# Minibinder designs against a Pirellulaceae HPt domain-containing protein

Target, an HPt domain-containing protein from Pirellulaceae: MSIDISRSNFTPGRHRMSLQSTHAPPGEQSINWETLKARCIGRIDLVQKALARFQGSLEEDIQELENATKRNDSNDVARIAHRIKGTSLTVSADRLAGFALNLERKAEKSLFDVEESLSEIRDECCRLSEIITQHREESTA

Starting minibinder: MSLEEIKKEIAEKIDGLSLEEKKKLFLRLYDADFYEDGDYGDIREFAEEFVRKSGITYDELFEIIMERLAQ

The predicted pose of the binder on its target:
Amino acid sequence: MSIDISRSNFTPGRHRMSLQSTHAPPGEQSINWETLKARCIGRIDLVQKALARFQGSLEEDIQELENATKRNDSNDVARIAHRIKGTSLTVSADRLAGFALNLERKAEKSLFDVEESLSEIRDECCRLSEIITQHREESTA
Amino acid sequence: MSLEEIKKEIAEKIDGLSLEEKKKLFLRLYDADFYEDGDYGDIREFAEEFVRKSGITYDELFEIIMERLAQ
Repeated sequence: MSIDISRSNFTPGRHRMSLQSTHAPPGEQSINWETLKARCIGRIDLVQKALARFQGSLEEDIQELENATKRNDSNDVARIAHRIKGTSLTVSADRLAGFALNLERKAEKSLFDVEESLSEIRDECCRLSEIITQHREESTA
Repeated sequence: MSLEEIKKEIAEKIDGLSLEEKKKLFLRLYDADFYEDGDYGDIREFAEEFVRKSGITYDELFEIIMERLAQ
């Protein structure tokens, strides 16, 4: 094995990133803004409207998800996670969609690891709330 | 069909079309590859003309777009 192989076919750090943090890595966007703006036909007012709808839906879904978890209702957890994934993809919130997909897959099998996945979702939701609020304030200023 | 061909089709046909026909033409433009033939300014201009000619609101246009994305 040569040094080129370690650089080109490599395990650069990717296998470690999921072990290093339960949050998205620093510098990576929670929302793909270029895609969201394109989907909204380049109109900032439609971007803001889509994000406001997303925030409202997400607040409700997170409350439902917490309640389903308290009941140990794995079918409901999977159903709600599936819905969060769908609404996240609509606004290009790809990181939250990924966490929601992971929770959905776990809940379809069992609830062994639900608390960790819920923590990932809660943390990303908090980050998204800050990001969306800041974007709204910058667009209004 | 290129973005420019879609724009021309819309410009020539909007006055005589039903609302459902206008929505179909808008969605053909929306589904076209924006990145090859123009920037967001082109699709924005067509969307503004579509709204003006069709008599729908931007809220209604938003719902059309969101429904498409949910598919």

All structures here were modeled, and every effect on binding is a prediction drawn from them, not a measurement.

## I64V

The starting sequence served as the initial working design. Its Ile64, in the fourth helix, had no consistent contact with the target and was shortened to valine. Predicted binding was essentially unchanged, and the replacement was not kept. Val64 made no lasting contact either, although the pose shifted and binder Arg44 moved away from the like-charged target Arg43.

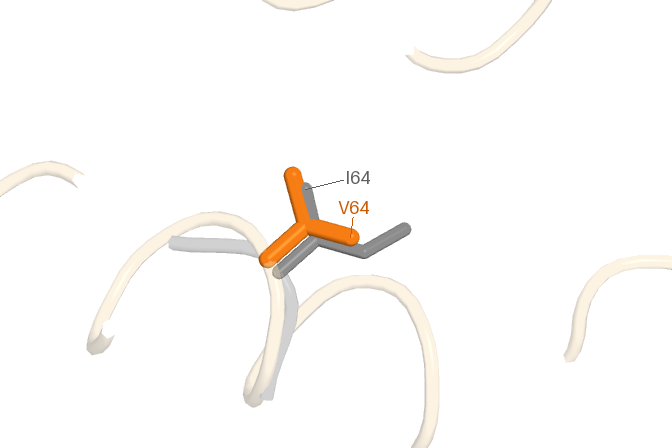
I64V, with the old binder overlaid on the new pose and no target residue near enough to draw; close-ups show the old side chain in gray, the new one in orange and any target residues in blue. Throughout, dashed lines are the polar contacts of just the one model drawn; only those that persist from model to model count as bonds in the text.

## I43G and F62R

Binder Ile43, in the third helix, rested against target Ile41, while binder Phe62, in the fourth, lay across target Leu46, Lys49, Ala50 and Arg53. With glycine and arginine in their places, the design was predicted to bind much more weakly and was dropped. No reliable pose emerged. Glycine removes a hydrophobic side chain and can loosen a helix, and arginine would bring positive charge to an already basic patch, so either could have been responsible.

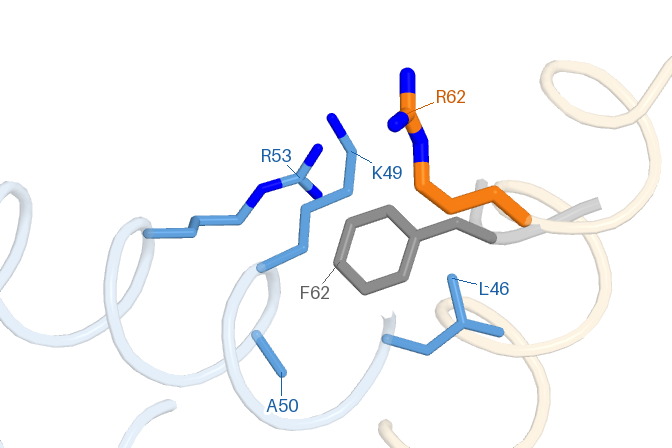
F62R, overlaid on the earlier design's pose, with target Leu46, Lys49, Ala50 and Arg53.

## F62E

Glutamate alone replaced the binder's Phe62, whose ring covered target Leu46, Ala50 and their basic neighbors. The prediction was for much weaker binding, and the working design kept Phe62. The complex could not be modeled with confidence. Although a negative charge might seem to suit target Lys49 and Arg53, the site probably needed nonpolar cover for Leu46, Ala50 and the carbon stems of those long side chains.

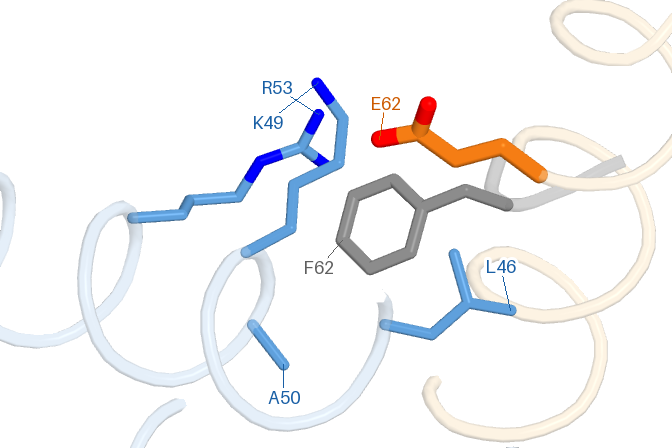
F62E, overlaid on the earlier design's pose, with target Leu46, Lys49, Ala50 and Arg53.

## F62H

Histidine took the place of binder Phe62 on the target's Leu46, Lys49, Ala50 and Arg53. This design was predicted to bind far more weakly and was set aside. Its placement on the target was uncertain. Histidine is aromatic, but its ring is smaller and more polar, which suggested that a flat ring was not enough for this patch.

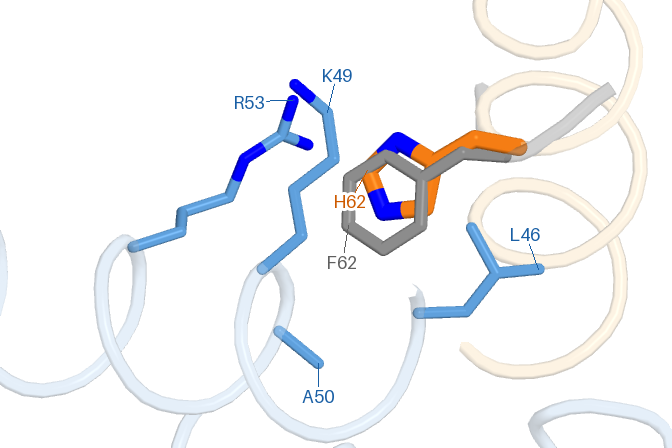
F62H, overlaid on the earlier design's pose, with target Leu46, Lys49, Ala50 and Arg53.

## F62V and E63D

Binder Phe62, on the target patch around Leu46 and Ala50, became valine. Its neighbor Glu63, which formed a salt bridge with target Arg53, became aspartate. The pair was predicted to bind more weakly and was not carried forward. No dependable pose was found. Both replacements preserve the general chemistry while shortening the side chain, so lost reach was a plausible cause, though their effects could not be separated.

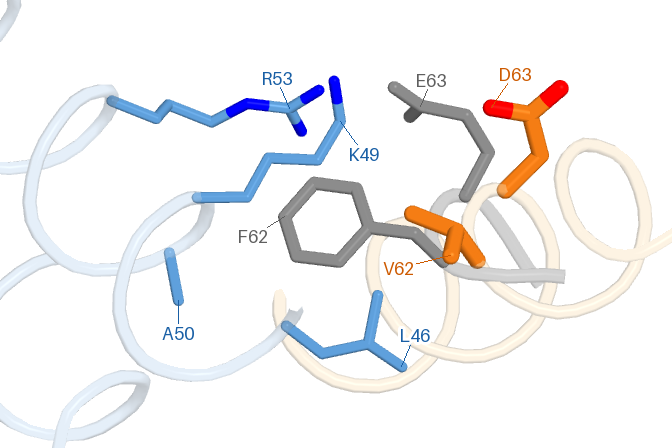
F62V and E63D, overlaid on the earlier design's pose, with target Leu46, Lys49, Ala50 and Arg53.

## E63L

Leucine replaced binder Glu63, the salt-bridge partner of target Arg53. Weaker binding was predicted, so the glutamate stayed. The model did not settle on a trustworthy pose. Leucine suits a helix but cannot pair with a positive charge, which pointed to the salt bridge as a useful part of the interface.

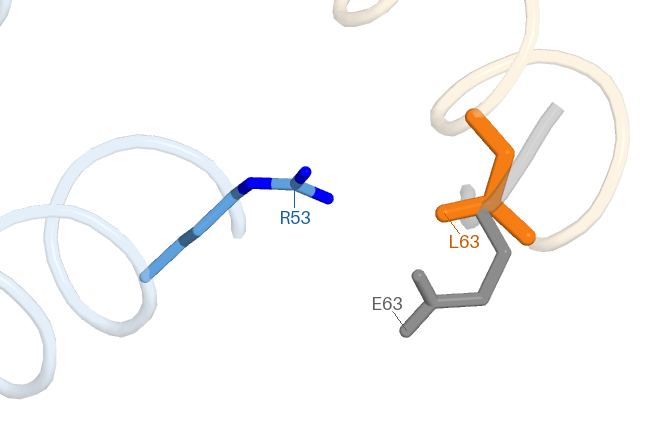
E63L beside target Arg53.

## F62Y

Tyrosine added a hydroxyl to binder Phe62, the ring lying against target Leu46, Lys49, Ala50 and Arg53. The design was predicted to bind much more weakly and was discarded. It had no reliable pose to inspect. Since the ring itself was preserved, the site may have lacked room for the hydroxyl, or buried it without a hydrogen-bond partner.

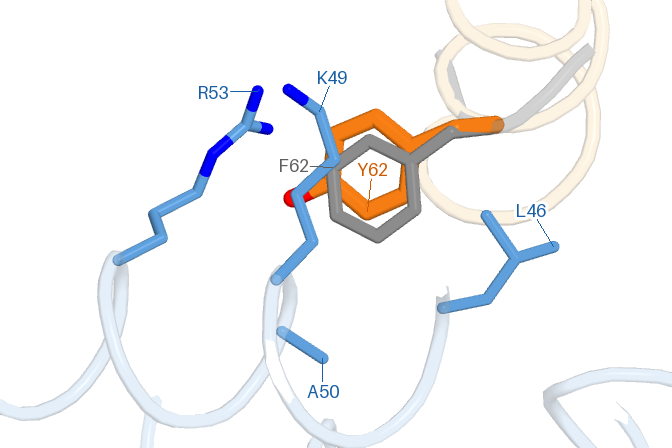
F62Y, overlaid on the earlier design's pose, with target Leu46, Lys49, Ala50 and Arg53.

## S2T and D33F

Binder Ser2, in the N-terminal loop, became threonine, and Asp33, in the second helix, became phenylalanine. Neither original residue touched the target consistently. The combination was predicted to bind much more tightly and became the working design.

The new side chains also stayed clear of the target, but the pose shifted. Binder Phe34 now met target Ala38, and binder Ala47 and Tyr58 reached target Ile41, while binder Tyr40 left target Ala38 and Gly42. The gain was probably indirect, perhaps through better seating around target Ile41, and neither replacement could be credited alone.

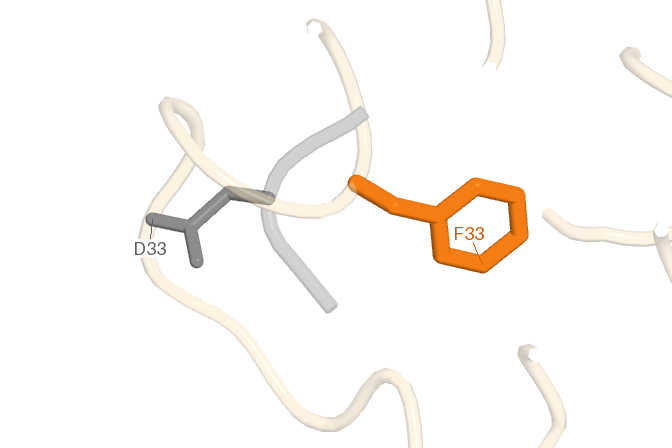
D33F, with no target residue near enough to draw.

## V51A

Alanine replaced Val51, a residue in the binder's third helix with no persistent target contact. Binding was predicted to be far weaker, and Val51 was retained. Ala51 did not reach the target either. Elsewhere, binder Met66 lost its contact with target Ala50, and binder Tyr40 returned to target Ala38. These small changes hardly explained so large a loss; the valine may have supported the packing of the binder's own helices.

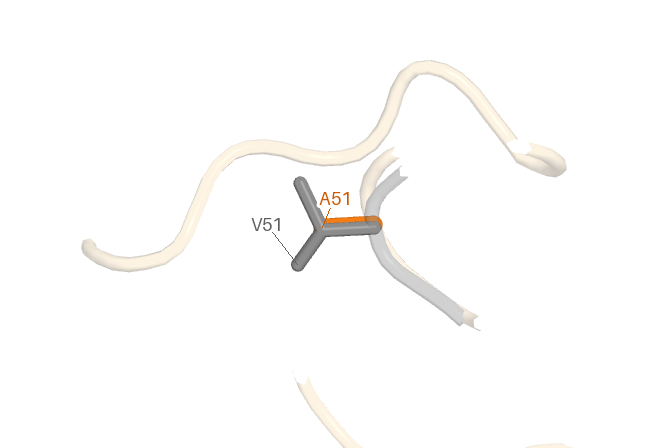
V51A, with the old binder overlaid on the new pose and no target residue near enough to draw.

## G41S

Binder Gly41, in the loop before the third helix, had no regular contact with the target and was changed to serine. This design was predicted to bind more tightly and took over as the working design. Ser41 itself stayed off the target, but binder Tyr40 regained target Ala38, and binder Arg44 formed a hydrogen bond to the backbone of target Gly42. Serine is less flexible than glycine and may have steadied the loop in a shape that positioned these neighbors.

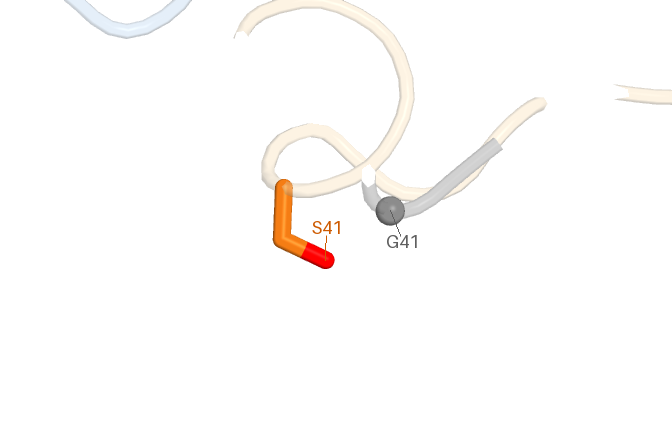
G41S, with no target residue near enough to draw.

## F34Y and Y58E

Binder Phe34, in the second helix, lay against target Ala38 and Arg39 and became tyrosine. Binder Tyr58, in the fourth helix, covered target Ile41 and Arg43 and became glutamate. Together they were predicted to bind much more weakly, and neither was kept.

In a shifted pose, Tyr34 hydrogen-bonded to target Arg39 but left Ala38. Glu58 formed a salt bridge with target Arg43, but lost Ile41 and sat near the like-charged target Asp45. Binder Tyr30 also stopped packing against target Arg39. The new polar bonds apparently did not make up for the lost packing, though the cost could not be assigned to one replacement.

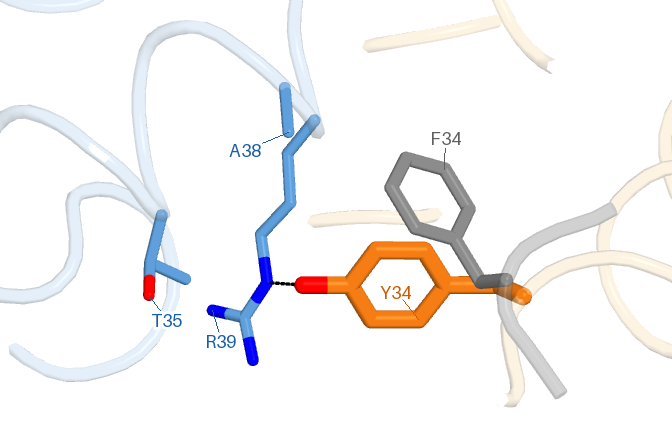
F34Y with target Thr35, Ala38 and Arg39.

## F62K

Lysine was placed at binder position 62, where phenylalanine spanned target Leu46, Lys49, Ala50 and Arg53. The result was predicted to bind far more weakly and was not adopted.

The pose moved, and Lys62 kept only Leu46 of its former partners. It formed a salt bridge with target Asp45 but came close to the positive target Arg43. Binder Asp59 lost its salt bridge to target Lys49, and binder Tyr30 left target Ile41. A flexible, charged chain seemed unable to hold the helix where the nonpolar ring had held it.

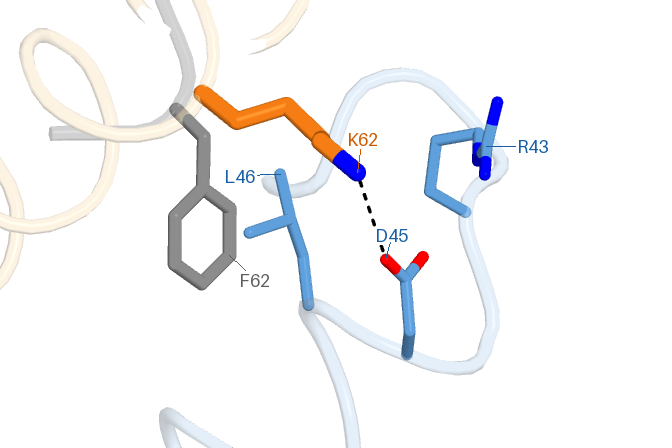
F62K, with the old binder overlaid on the new pose, beside target Arg43, Asp45 and Leu46.

## Y58W and F62Q

Tryptophan replaced binder Tyr58, which rested on target Ile41 and Arg43, and glutamine replaced binder Phe62 on the patch around target Leu46 and Ala50. Much weaker binding was predicted, leaving the working design as it was.

In the altered pose, Trp58 only grazed target Ile41, and Gln62 touched just Leu46. The salt bridges from binder Asp59 and Glu63 to target Lys49 and Arg53 both broke. The loss resembled those of other polar residues at position 62, but the tryptophan may also have contributed.

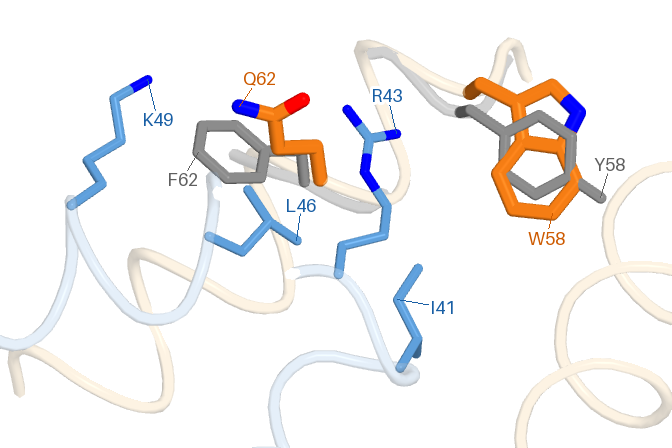
F62Q and Y58W, with the old binder overlaid on the new pose, beside target Ile41, Arg43, Leu46 and Lys49.

## E63W

Binder Glu63, paired with target Arg53, was exchanged for tryptophan. This design was predicted to bind much more weakly and was dropped. Trp63 lay against Arg53, but the salt bridge was gone. Aromatic rings can interact favorably with arginine, yet this result and the leucine result both suggested that the position was better served by a negative charge.

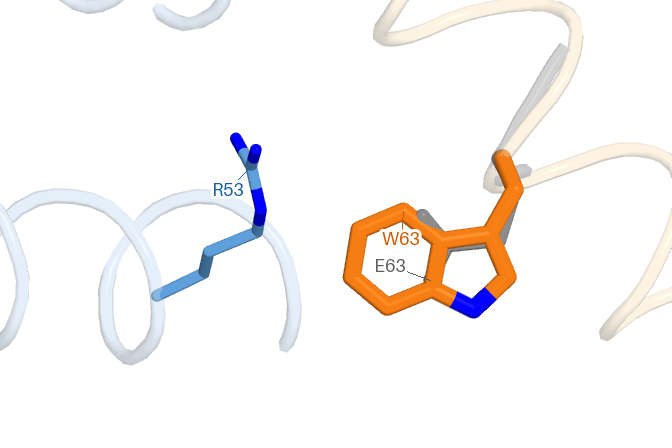
E63W, with the old binder overlaid on the new pose, beside target Arg53.

## L69E

Near the end of the binder's fourth helix, Leu69 nestled against target Arg39 and Thr90. With glutamate there, binding was predicted to be far weaker, so the leucine remained.

Glu69 formed a salt bridge with target Arg39 but lost Thr90. Binder Ile65 gained contact with Arg39, while binder Tyr30 and Phe34 no longer packed against it, and binder Arg44 lost its hydrogen bond to target Gly42. The new charge may have drawn Arg39 away from the aromatic rings, costing more than the salt bridge supplied.

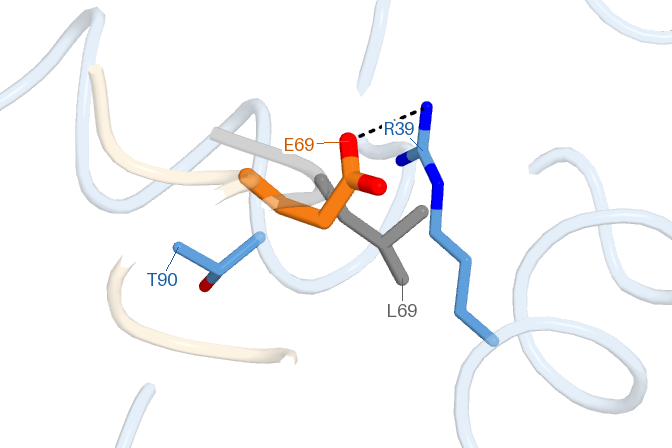
L69E, with the old binder overlaid on the new pose, beside target Arg39 and Thr90.

## A70K

Binder Ala70, close to the C-terminus, touched target Gly86 and was replaced by lysine. The design was predicted to bind more tightly and became the working design. Lys70 kept the contact with Gly86 and extended to target Thr90. No salt bridge appeared, so the benefit probably came from the longer side chain covering more target surface.

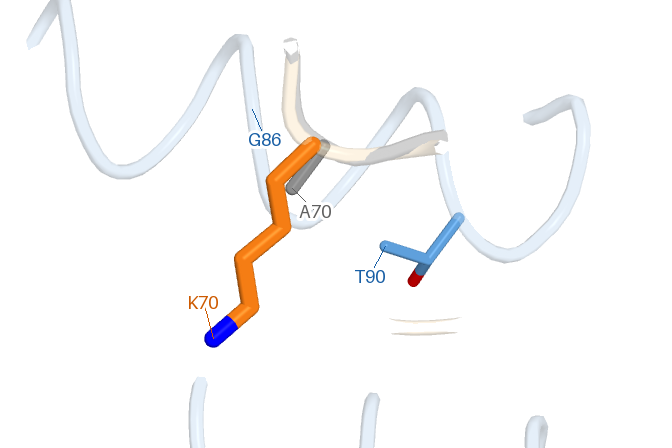
A70K with target Gly86 and Thr90.

## R44K and Y58W

Binder Arg44, in the third helix, hydrogen-bonded to the backbone of target Gly42 while sitting near the like-charged target Arg43. It became lysine, and binder Tyr58, on target Ile41 and Arg43, became tryptophan. The pair was predicted to bind much more weakly and was not kept.

The pose shifted, and Lys44 lost the hydrogen bond and only brushed target Ile41. Trp58 still lay on target Ile41 and Arg43, but binder Tyr30 lost Ile41. The missing hydrogen bond, crowding by the larger ring, or both could have accounted for the result.

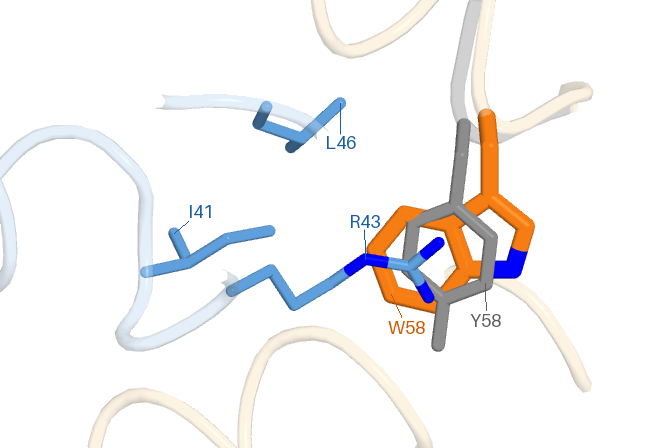
Y58W, with the old binder overlaid on the new pose, beside target Ile41, Arg43 and Leu46.

## The resulting design

The best design carried S2T, D33F, G41S and A70K. It was predicted to bind much more tightly than the starting minibinder, and its interface was modeled with confidence.

Final sequence: MTLEEIKKEIAEKIDGLSLEEKKKLFLRLYDAFFYEDGDYSDIREFAEEFVRKSGITYDELFEIIMERLKQ

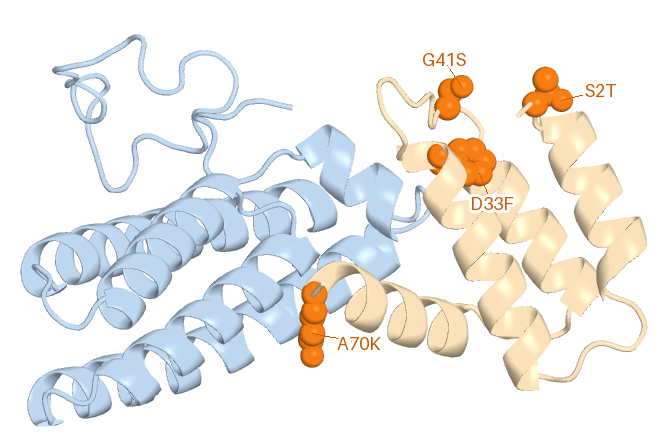
The whole final complex, with the target in pale blue, the binder in pale orange and the side chains that differ from the start as orange spheres.

## What the predictions favor for this target

The predictions favored nonpolar and aromatic cover around the target's Ile41 loop and adjoining helices. Binder Tyr30, Ile43, Ala47, Tyr58 and Ile65 surrounded target Ile41. Binder Tyr30, Phe34 and Leu69 lay against target Arg39, with Tyr30 also hydrogen-bonding to its backbone. Binder position 62 favored phenylalanine over target Leu46, Lys49 and Ala50: every alternative tried, even tyrosine, gave a design predicted to bind more weakly.

Beside this packing, the models favored glutamate at binder position 63 for target Arg53, and a long side chain such as lysine at 70 for target Gly86 and Thr90. Binder Asp59 paired with target Lys49, and binder Arg44 bonded to the Gly42 backbone, though neither was tested alone. Away from the interface, Val51, Ser41 and the combination of Thr2 and Phe33 were favored, probably for their effects on the binder's shape.

The main thing to avoid was trading packing for charge. Designs that gained a salt bridge through binder position 58, 62 or 69 were all predicted to bind much more weakly.